# Fitting a nanobody to ribosomal protein uL24

A protein rich in lysine and arginine presents long, flexible, well-hydrated side chains, and a binder must repay the cost of ordering them and displacing their water. The target here was such a protein, large ribosomal subunit protein uL24 from Saccharolobus solfataricus, and the binder was a 118-residue nanobody. All structures and effects on binding were computational predictions rather than measurements.

Target sequence: MVSLKPSKQRKLLYTLPLHQRKKLLVAKVSDDIASQYGIKRIRVRKGDTVRVMRGGNSGKEGKVVEVNTKTGRLAIEGITRKKVDGTPVYVWIHASKVMITKLDLSDPRRREKLEKSKK

Starting nanobody: QVQLVESGGGLVQAGGSLRLSCAASGFTDNILLMAWFRRAPGKEREFVAAIIVDNDITFYTDSVKGRFTISRDHAKNTVSLQMNSLRPEDTAVYYCATAEYETDTEYWGQGTRVTVSA

Structure prediction before any mutation:
């Protein structure tokens, strides 16, 4: 049986090189951010503000409250669904489907790296 | 259902180039990435390269980085692997594959054979 039995075969996603796995969290940046820092995309972090660009939640915007580095998915403030019992849970959205509209600059190392990226 | 058809394999001398193509049909919004894997005789299938459908971010196994380039034609739903500076150890059957965002479902092509002679 080829690749259709995940319990016996490594899933395709988990075969990506481990040292490149963080690239799953890379998202495009808004035009304003691109102009300011000379970048087109950056790894998403908690605290960034993102807009969903594709899928059923397209157009919604919110602050990233959690990231899952293993899957490349984001939990975004205000984007939830209800379970059968009515409990709200986050809809986890892959970073490739969002655009960063505001960067969280609380980390001085991130600020420094971004300032070095300017033209 | 996603269906994948590879082409472009063949015999080439070391140092040469080949371009593999994979035509995909049945794509949905649920497809996260397209990838190339290869299986050499007597060896297990190994990852070669991948590209994220929505933002074109690429991944490469270290042994092919700088020599192979994965790319996608968004209008035709095709993925290509440009293989330059080929070596005999690149000899394998190359498979096109896709993975979905939300399920364990993976789709695989039948493979195309690449033989690199010394």
């Amino acid at each position: 049986m080829v690749s259709l039995k995940p319990s016996k075969q490594r899933k395709l996603l988990y075969t990506l090189p481990l040292h490149q796995r963080k690239k799953l969290l890379v998202a495009k940046v808004s035009d304003d951010i691109a102009s300011q820092y000379g970048i087109k995309r950056i790894r998403v972090r908690k605290g960034d503000t993102v807009r969903v660009m594709r899928g059923g939640n397209s157009g919604k915007e919110g602050k990233v409250v959690e990231v899952n580095t293993k899957t490349g998915r984001l939990a975004i403030e205000g984007i939830t669904r209800k379970k059968v019992d009515g409990t709200p849970v986050y809809v986890w959205i892959h970073a490739s489907k969002v655009m960063i509209t505001k960067l969280d600059l609380s980390d001085p190392r991130r600020r420094e790296k971004l300032e070095k990226s300017k033209k | 259902q996603v269906q994948l058809v590879e082409s472009g394999g063949g015999l080439v001398q070391a140092g040469g180039s080949l371009r593999l193509s994979c035509a995909a049909s049945g794509f949905t919004d649920n497809i996260l990435l397209m990838a190339w894997f290869r299986r050499a005789p007597g060896k297990e299938r190994e990852f070669v390269a991948a590209i994220i459908v929505d933002n074109d971010i690429t991944f490469y196994t270290d042994s092919v980085k700088g020599r192979f380039t994965i790319s996608r034609d968004h209008a035709k739903n095709t993925v290509s692997l440009q293989m330059n500076s080929l070596r005999p150890e690149d000899t394998a059957v190359y498979y096109c594959a896709t993975a979905e965002y939300e399920t364990d479902t993976e789709y695989w092509g039948q493979g195309t054979r690449v033989t690199v002679s010394a």

Numbering ran sequentially along each chain, without an antibody scheme. Each round made replacements in the incumbent, the best binder so far.

## CDR2 and CDR3

In round 1, the predicted effect of N55->T in CDR2 was favorable. Asparagine had hydrogen-bonded to the backbone of target V26. Threonine gave that up, kept its own backbone bond to target R41 and settled against target S96, suggesting that a compact, branched side chain fitted better. T55 was carried forward.

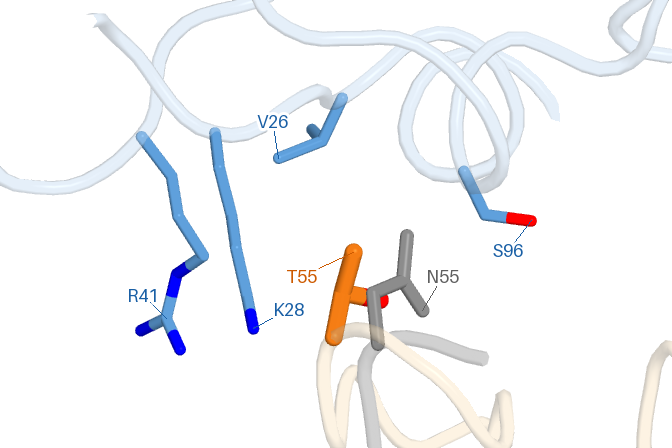
N55->T near target V26, R41 and S96, with the old side chain gray, the new one orange and target residues blue. Only one of the repeated predictions is pictured each time, with dashes for its possible hydrogen bonds; the text goes by what most predictions agree on, which may be fewer bonds.

With A99->L + Y101->D in CDR3, affinity was expected to increase slightly. Alanine had only grazed target L12, whereas leucine reached target L13. Aspartate exchanged tyrosine's packing against target I93, H94 and K97 for a salt bridge to target R73. Either change could have helped, and both entered the incumbent.

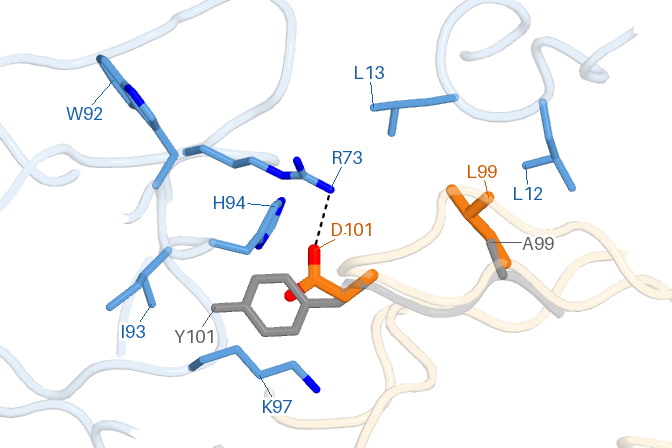
A99->L + Y101->D near target L12, L13, R73 and H94.

L99->S left modelled engagement comparable to the incumbent's. Serine touched target L12 instead of L13, so a large hydrophobic residue seemed unnecessary here. The incumbent kept leucine.

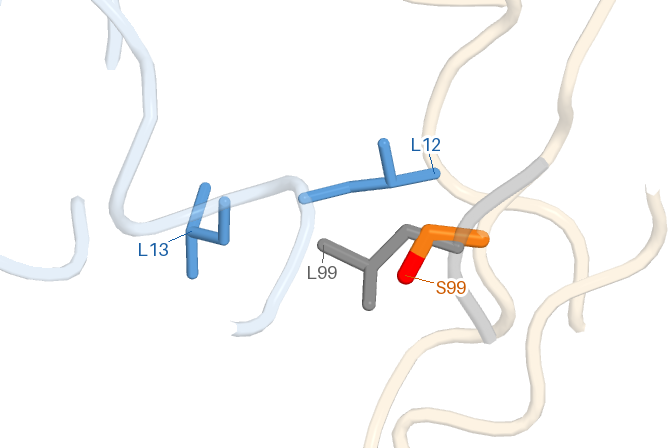
L99->S beside target L12 and L13.

## Positions across the three loops

Under N30->G + T105->N, the binder's predicted hold was about the same. Neither position, in CDR1 and CDR3 respectively, touched the target consistently before or after, and the pair was not retained.

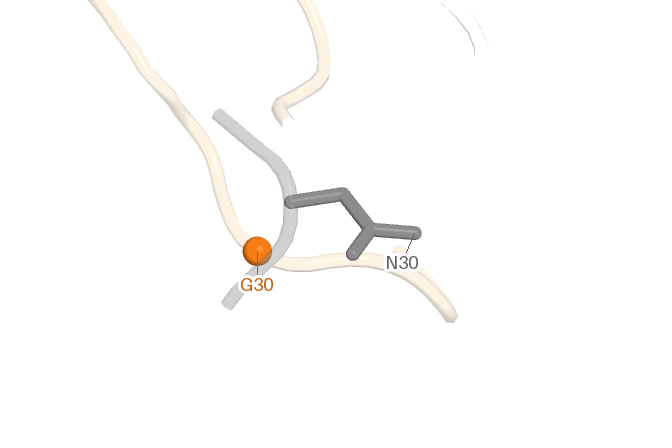
N30->G, with no target residue near enough to draw.

The T58->Q + E106->W variant was predicted to bind less tightly than the incumbent. Binder position 58 kept its backbone bond to target K23. In CDR3, tryptophan bonded to the backbone of target Q9 instead of L12, while binder L33 and F37 lost their packing against L12. Disturbance around that leucine was a plausible cause, although neither replacement was tested alone.

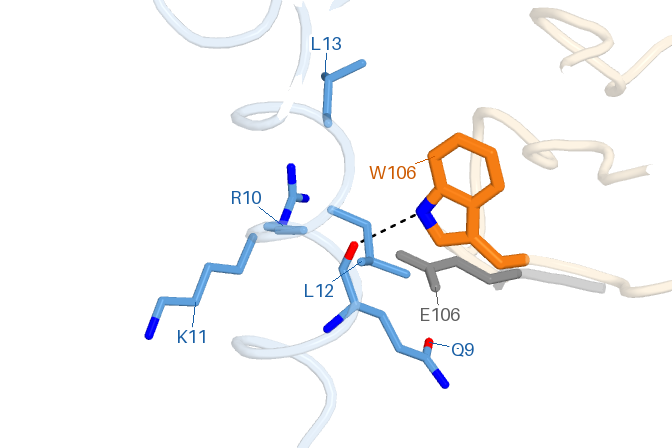
E106->W beside target Q9 through L13.

With D54->N applied in CDR2, computed binding was maintained. Salt bridges to target R54 and K97 gave way to hydrogen bonds with target R54 and the S96 backbone. Neutral polar contacts could apparently stand in for charge, but the incumbent kept D54.

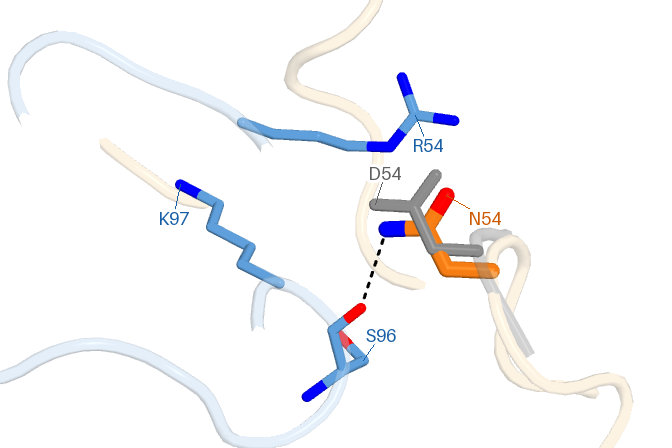
D54->N near target R54, S96 and K97.

## Around target H94 and S96

In round 7, L32->N + T55->H had an unfavorable predicted effect. The CDR1 asparagine added hydrogen bonds to target H94 and S96, and histidine spread across target V26, K28 and R41. Elsewhere, binder D62 lost its bond to target H19, and binder D101 its salt bridge. The local gains may have come at the expense of the overall fit.

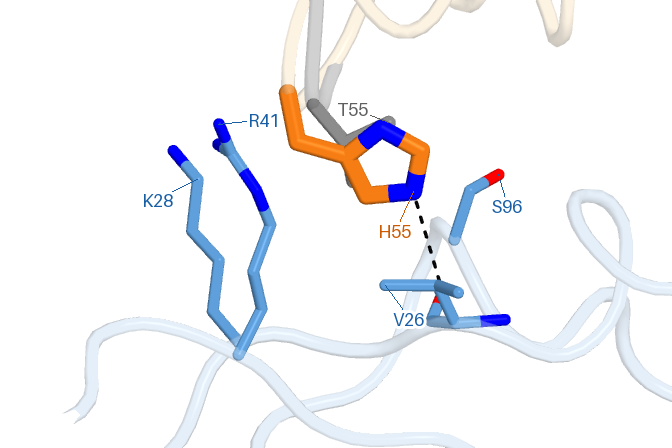
T55->H among target V26, K28, R41 and S96.

After L32->Q + D101->H, affinity was expected to stay level. Glutamine added a hydrogen bond to target H94, while histidine traded the contacts with target R73 for packing against H94 and K97. These exchanges appeared to balance, and the incumbent stood.

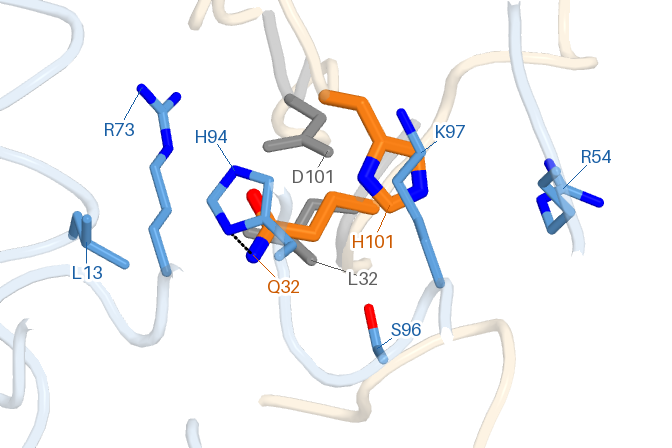
L32->Q + D101->H near target R73, H94 and K97.

I52->T + T55->L slightly reduced modelled engagement. Within CDR2, threonine lost isoleucine's faint contact with target L24 and S96, and leucine lay against target V26, A27 and R41 instead of S96. Binder D54 also lost its backbone bond to target K28, perhaps reflecting a small displacement of the loop.

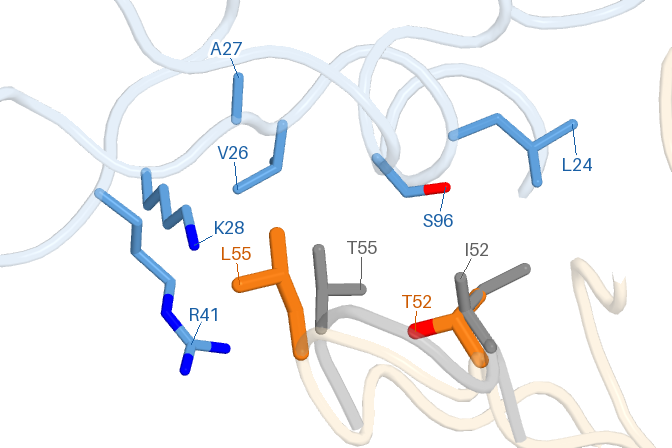
I52->T + T55->L near target L24, V26, R41 and S96.

Given D54->W + D101->Q, the binder's hold was predicted to loosen. Tryptophan rested against target K28, R54 and S96, and glutamine kept the backbone bond to target R73, but both positions lost their salt bridges. Each charge had been dispensable in an earlier round, so the cost may have come from tryptophan's bulk or from removing both together.

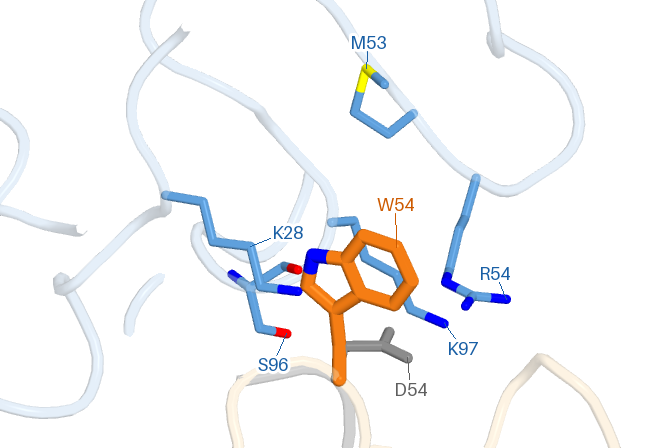
D54->W near target K28, R54, S96 and K97.

## From target L16 to the R41 and R73 strands

The F59->S variant was predicted to bind far less tightly than the incumbent. This CDR2 phenylalanine had lain against target L16, Q20, K23 and L24, where leucines and the aliphatic stems of polar side chains offered a nonpolar seat. Serine yielded no reliable model of the complex, presumably because a small hydroxyl-bearing residue could not fill that seat.

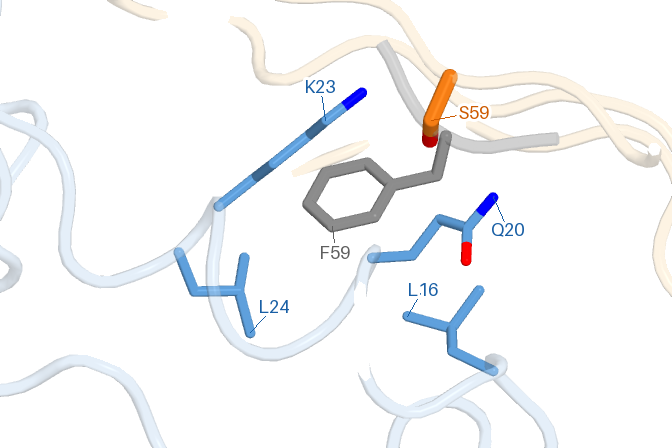
F59->S with target L16, Q20, K23 and L24.

With T55->N + D101->Y restoring two starting residues, computed binding was reduced. Asparagine lost the contact with target S96, and tyrosine exchanged the salt bridge to target R73 for packing against H94 and K97. Round 1 suggested that losing threonine contributed.

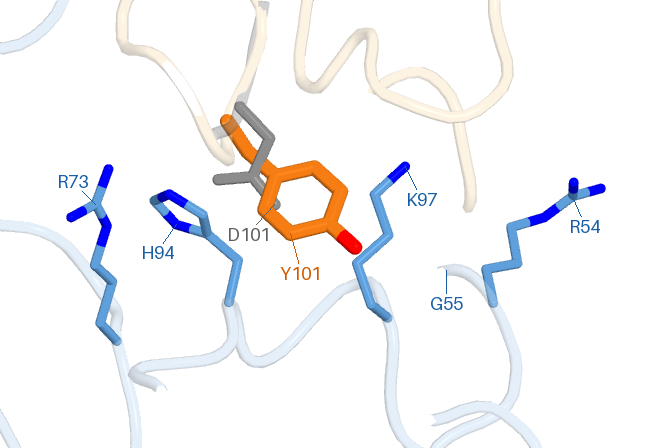
D101->Y near target R73, H94 and K97.

In round 13, the predicted effect of I57->V + D104->G was favorable. Valine preserved the CDR2 packing against target K23, V26 and R41 with one carbon fewer. Glycine surrendered a salt bridge to target R73 and only brushed target R10, while binder D101 gained contact with target K97. Glycine may have let CDR3 relax, but the contacts did not clearly explain the gain. Both replacements were carried forward.

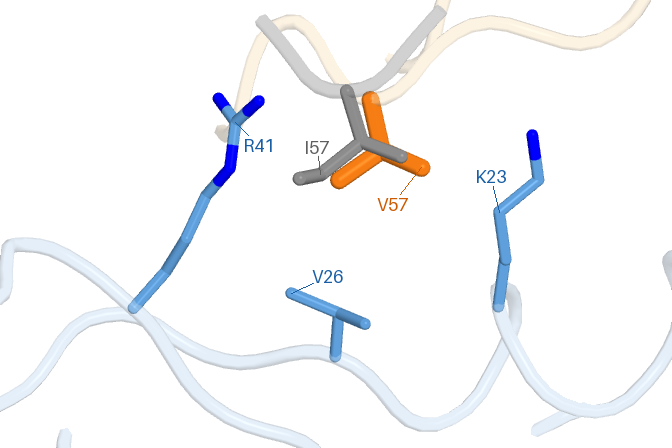
I57->V against target K23, V26 and R41.

With T55->A + V57->E, affinity was expected to decrease. Alanine still touched target S96 but lacked the backbone bond to target R41. Glutamate formed a salt bridge with that arginine and lost contact with target K23. The ion pair possibly failed to repay the lost contacts and the cost of desolvating a carboxylate beside target V26.

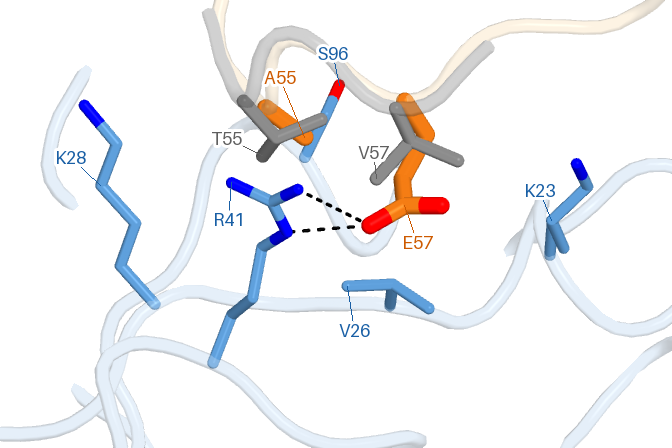
T55->A + V57->E near target K23, V26, R41 and S96.

## The CDR3 and CDR2 contact surfaces

A97->I + E106->Y reduced modelled engagement. Binder position 97 only grazed target L12 with either side chain. Tyrosine still lay against L12, but replaced glutamate's hydrogen bonds to the target backbone at K11 and L12 with bonding at R10. As with tryptophan earlier, an aromatic residue seemed a poor substitute, though again it was not tested alone.

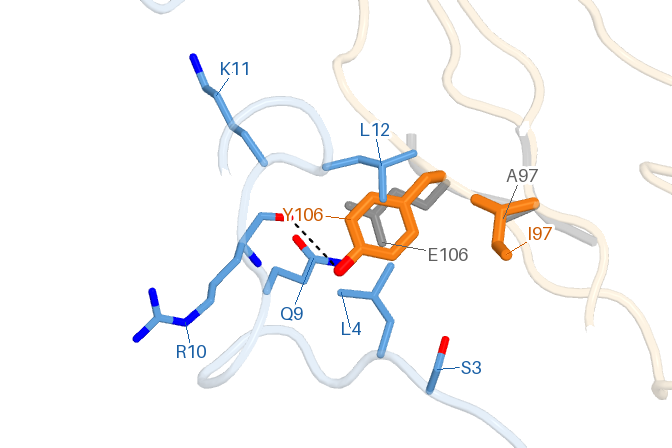
A97->I + E106->Y near target L4, R10, K11 and L12.

Under D54->E + F59->W, the predicted hold loosened greatly, and no dependable bound arrangement emerged. Both CDR2 side chains had grown while keeping their general chemistry. Tryptophan may have overfilled phenylalanine's seat between target L16 and L24, although the longer acid could also have contributed.

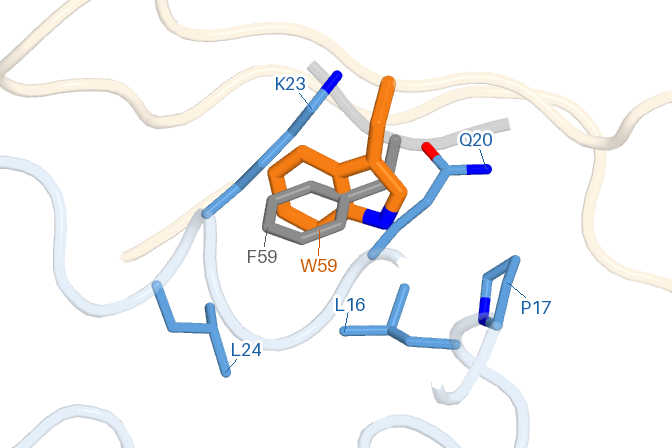
F59->W with target L16, P17, Q20, K23 and L24.

The D101->Y + T103->S variant was predicted to bind about as tightly as the incumbent. Tyrosine lost the salt bridge to target R73 but added packing against target H94 and a hydrogen bond to S96, apparently an even trade. Serine made only glancing contact with target K11, where threonine had made no steady contact. Neither was kept.

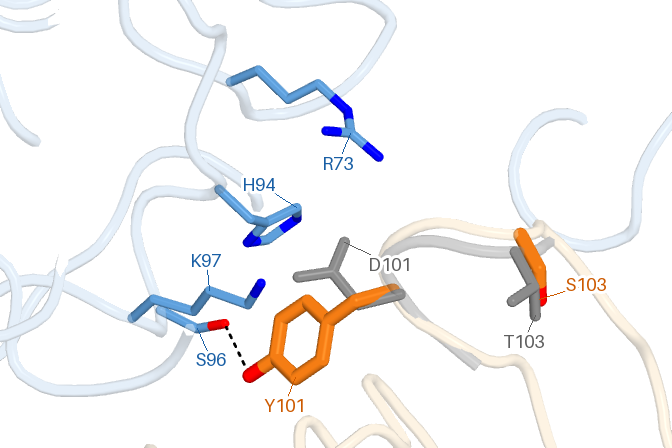
D101->Y + T103->S near target R73, H94, S96 and K97.

With D54->A + E100->D applied, computed binding was reduced. Binder position 100 had no stable target contact in either form. Alanine lost the salt bridges to target R54 and K97 and, unlike asparagine, offered no side-chain hydrogen bonds in return, making it the likelier, though unproven, cause.

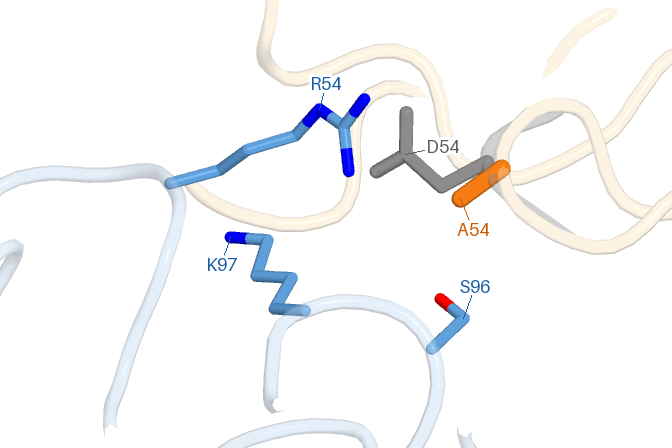
D54->A near target R54, S96 and K97.

## The whole interface

The best design arose in round 13 and carried N55->T + I57->V + A99->L + Y101->D + D104->G. Its predicted binding was far better than that of the starting nanobody, and its interface was modelled with confidence.

Final nanobody: QVQLVESGGGLVQAGGSLRLSCAASGFTDNILLMAWFRRAPGKEREFVAAIIVDTDVTFYTDSVKGRFTISRDHAKNTVSLQMNSLRPEDTAVYYCATLEDETGTEYWGQGTRVTVSA

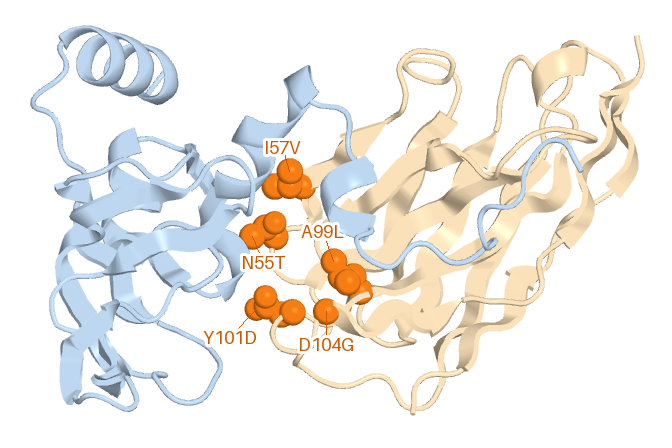
The final complex, with the target pale blue, the binder pale orange and side chains differing from the start as orange spheres.

The predictions favored nonpolar packing bordered by polar contacts. The clearest requirement was binder F59 against target L16, Q20, K23 and L24. Binder L33, F37 and F47 extended the packing over target L12, T15, L16 and P17, but were never varied. CDR2 fared best with threonine at 55, a small hydrophobic residue at 57, and aspartate or asparagine at 54 facing target R54. In CDR3, the favored design had glutamate at 106 bonding to the target backbone and glycine at 104, whose contribution was never separated from that of V57. Positions 99 and 101 tolerated varied chemistry.

Above all, the predictions argued against serine at binder position 59. Paired replacements also cautioned against tryptophan there, aromatics at 106, bulk at 55, glutamate at 57, and alanine or tryptophan at 54. Even on this basic target, additional salt bridges did not reliably improve predicted binding.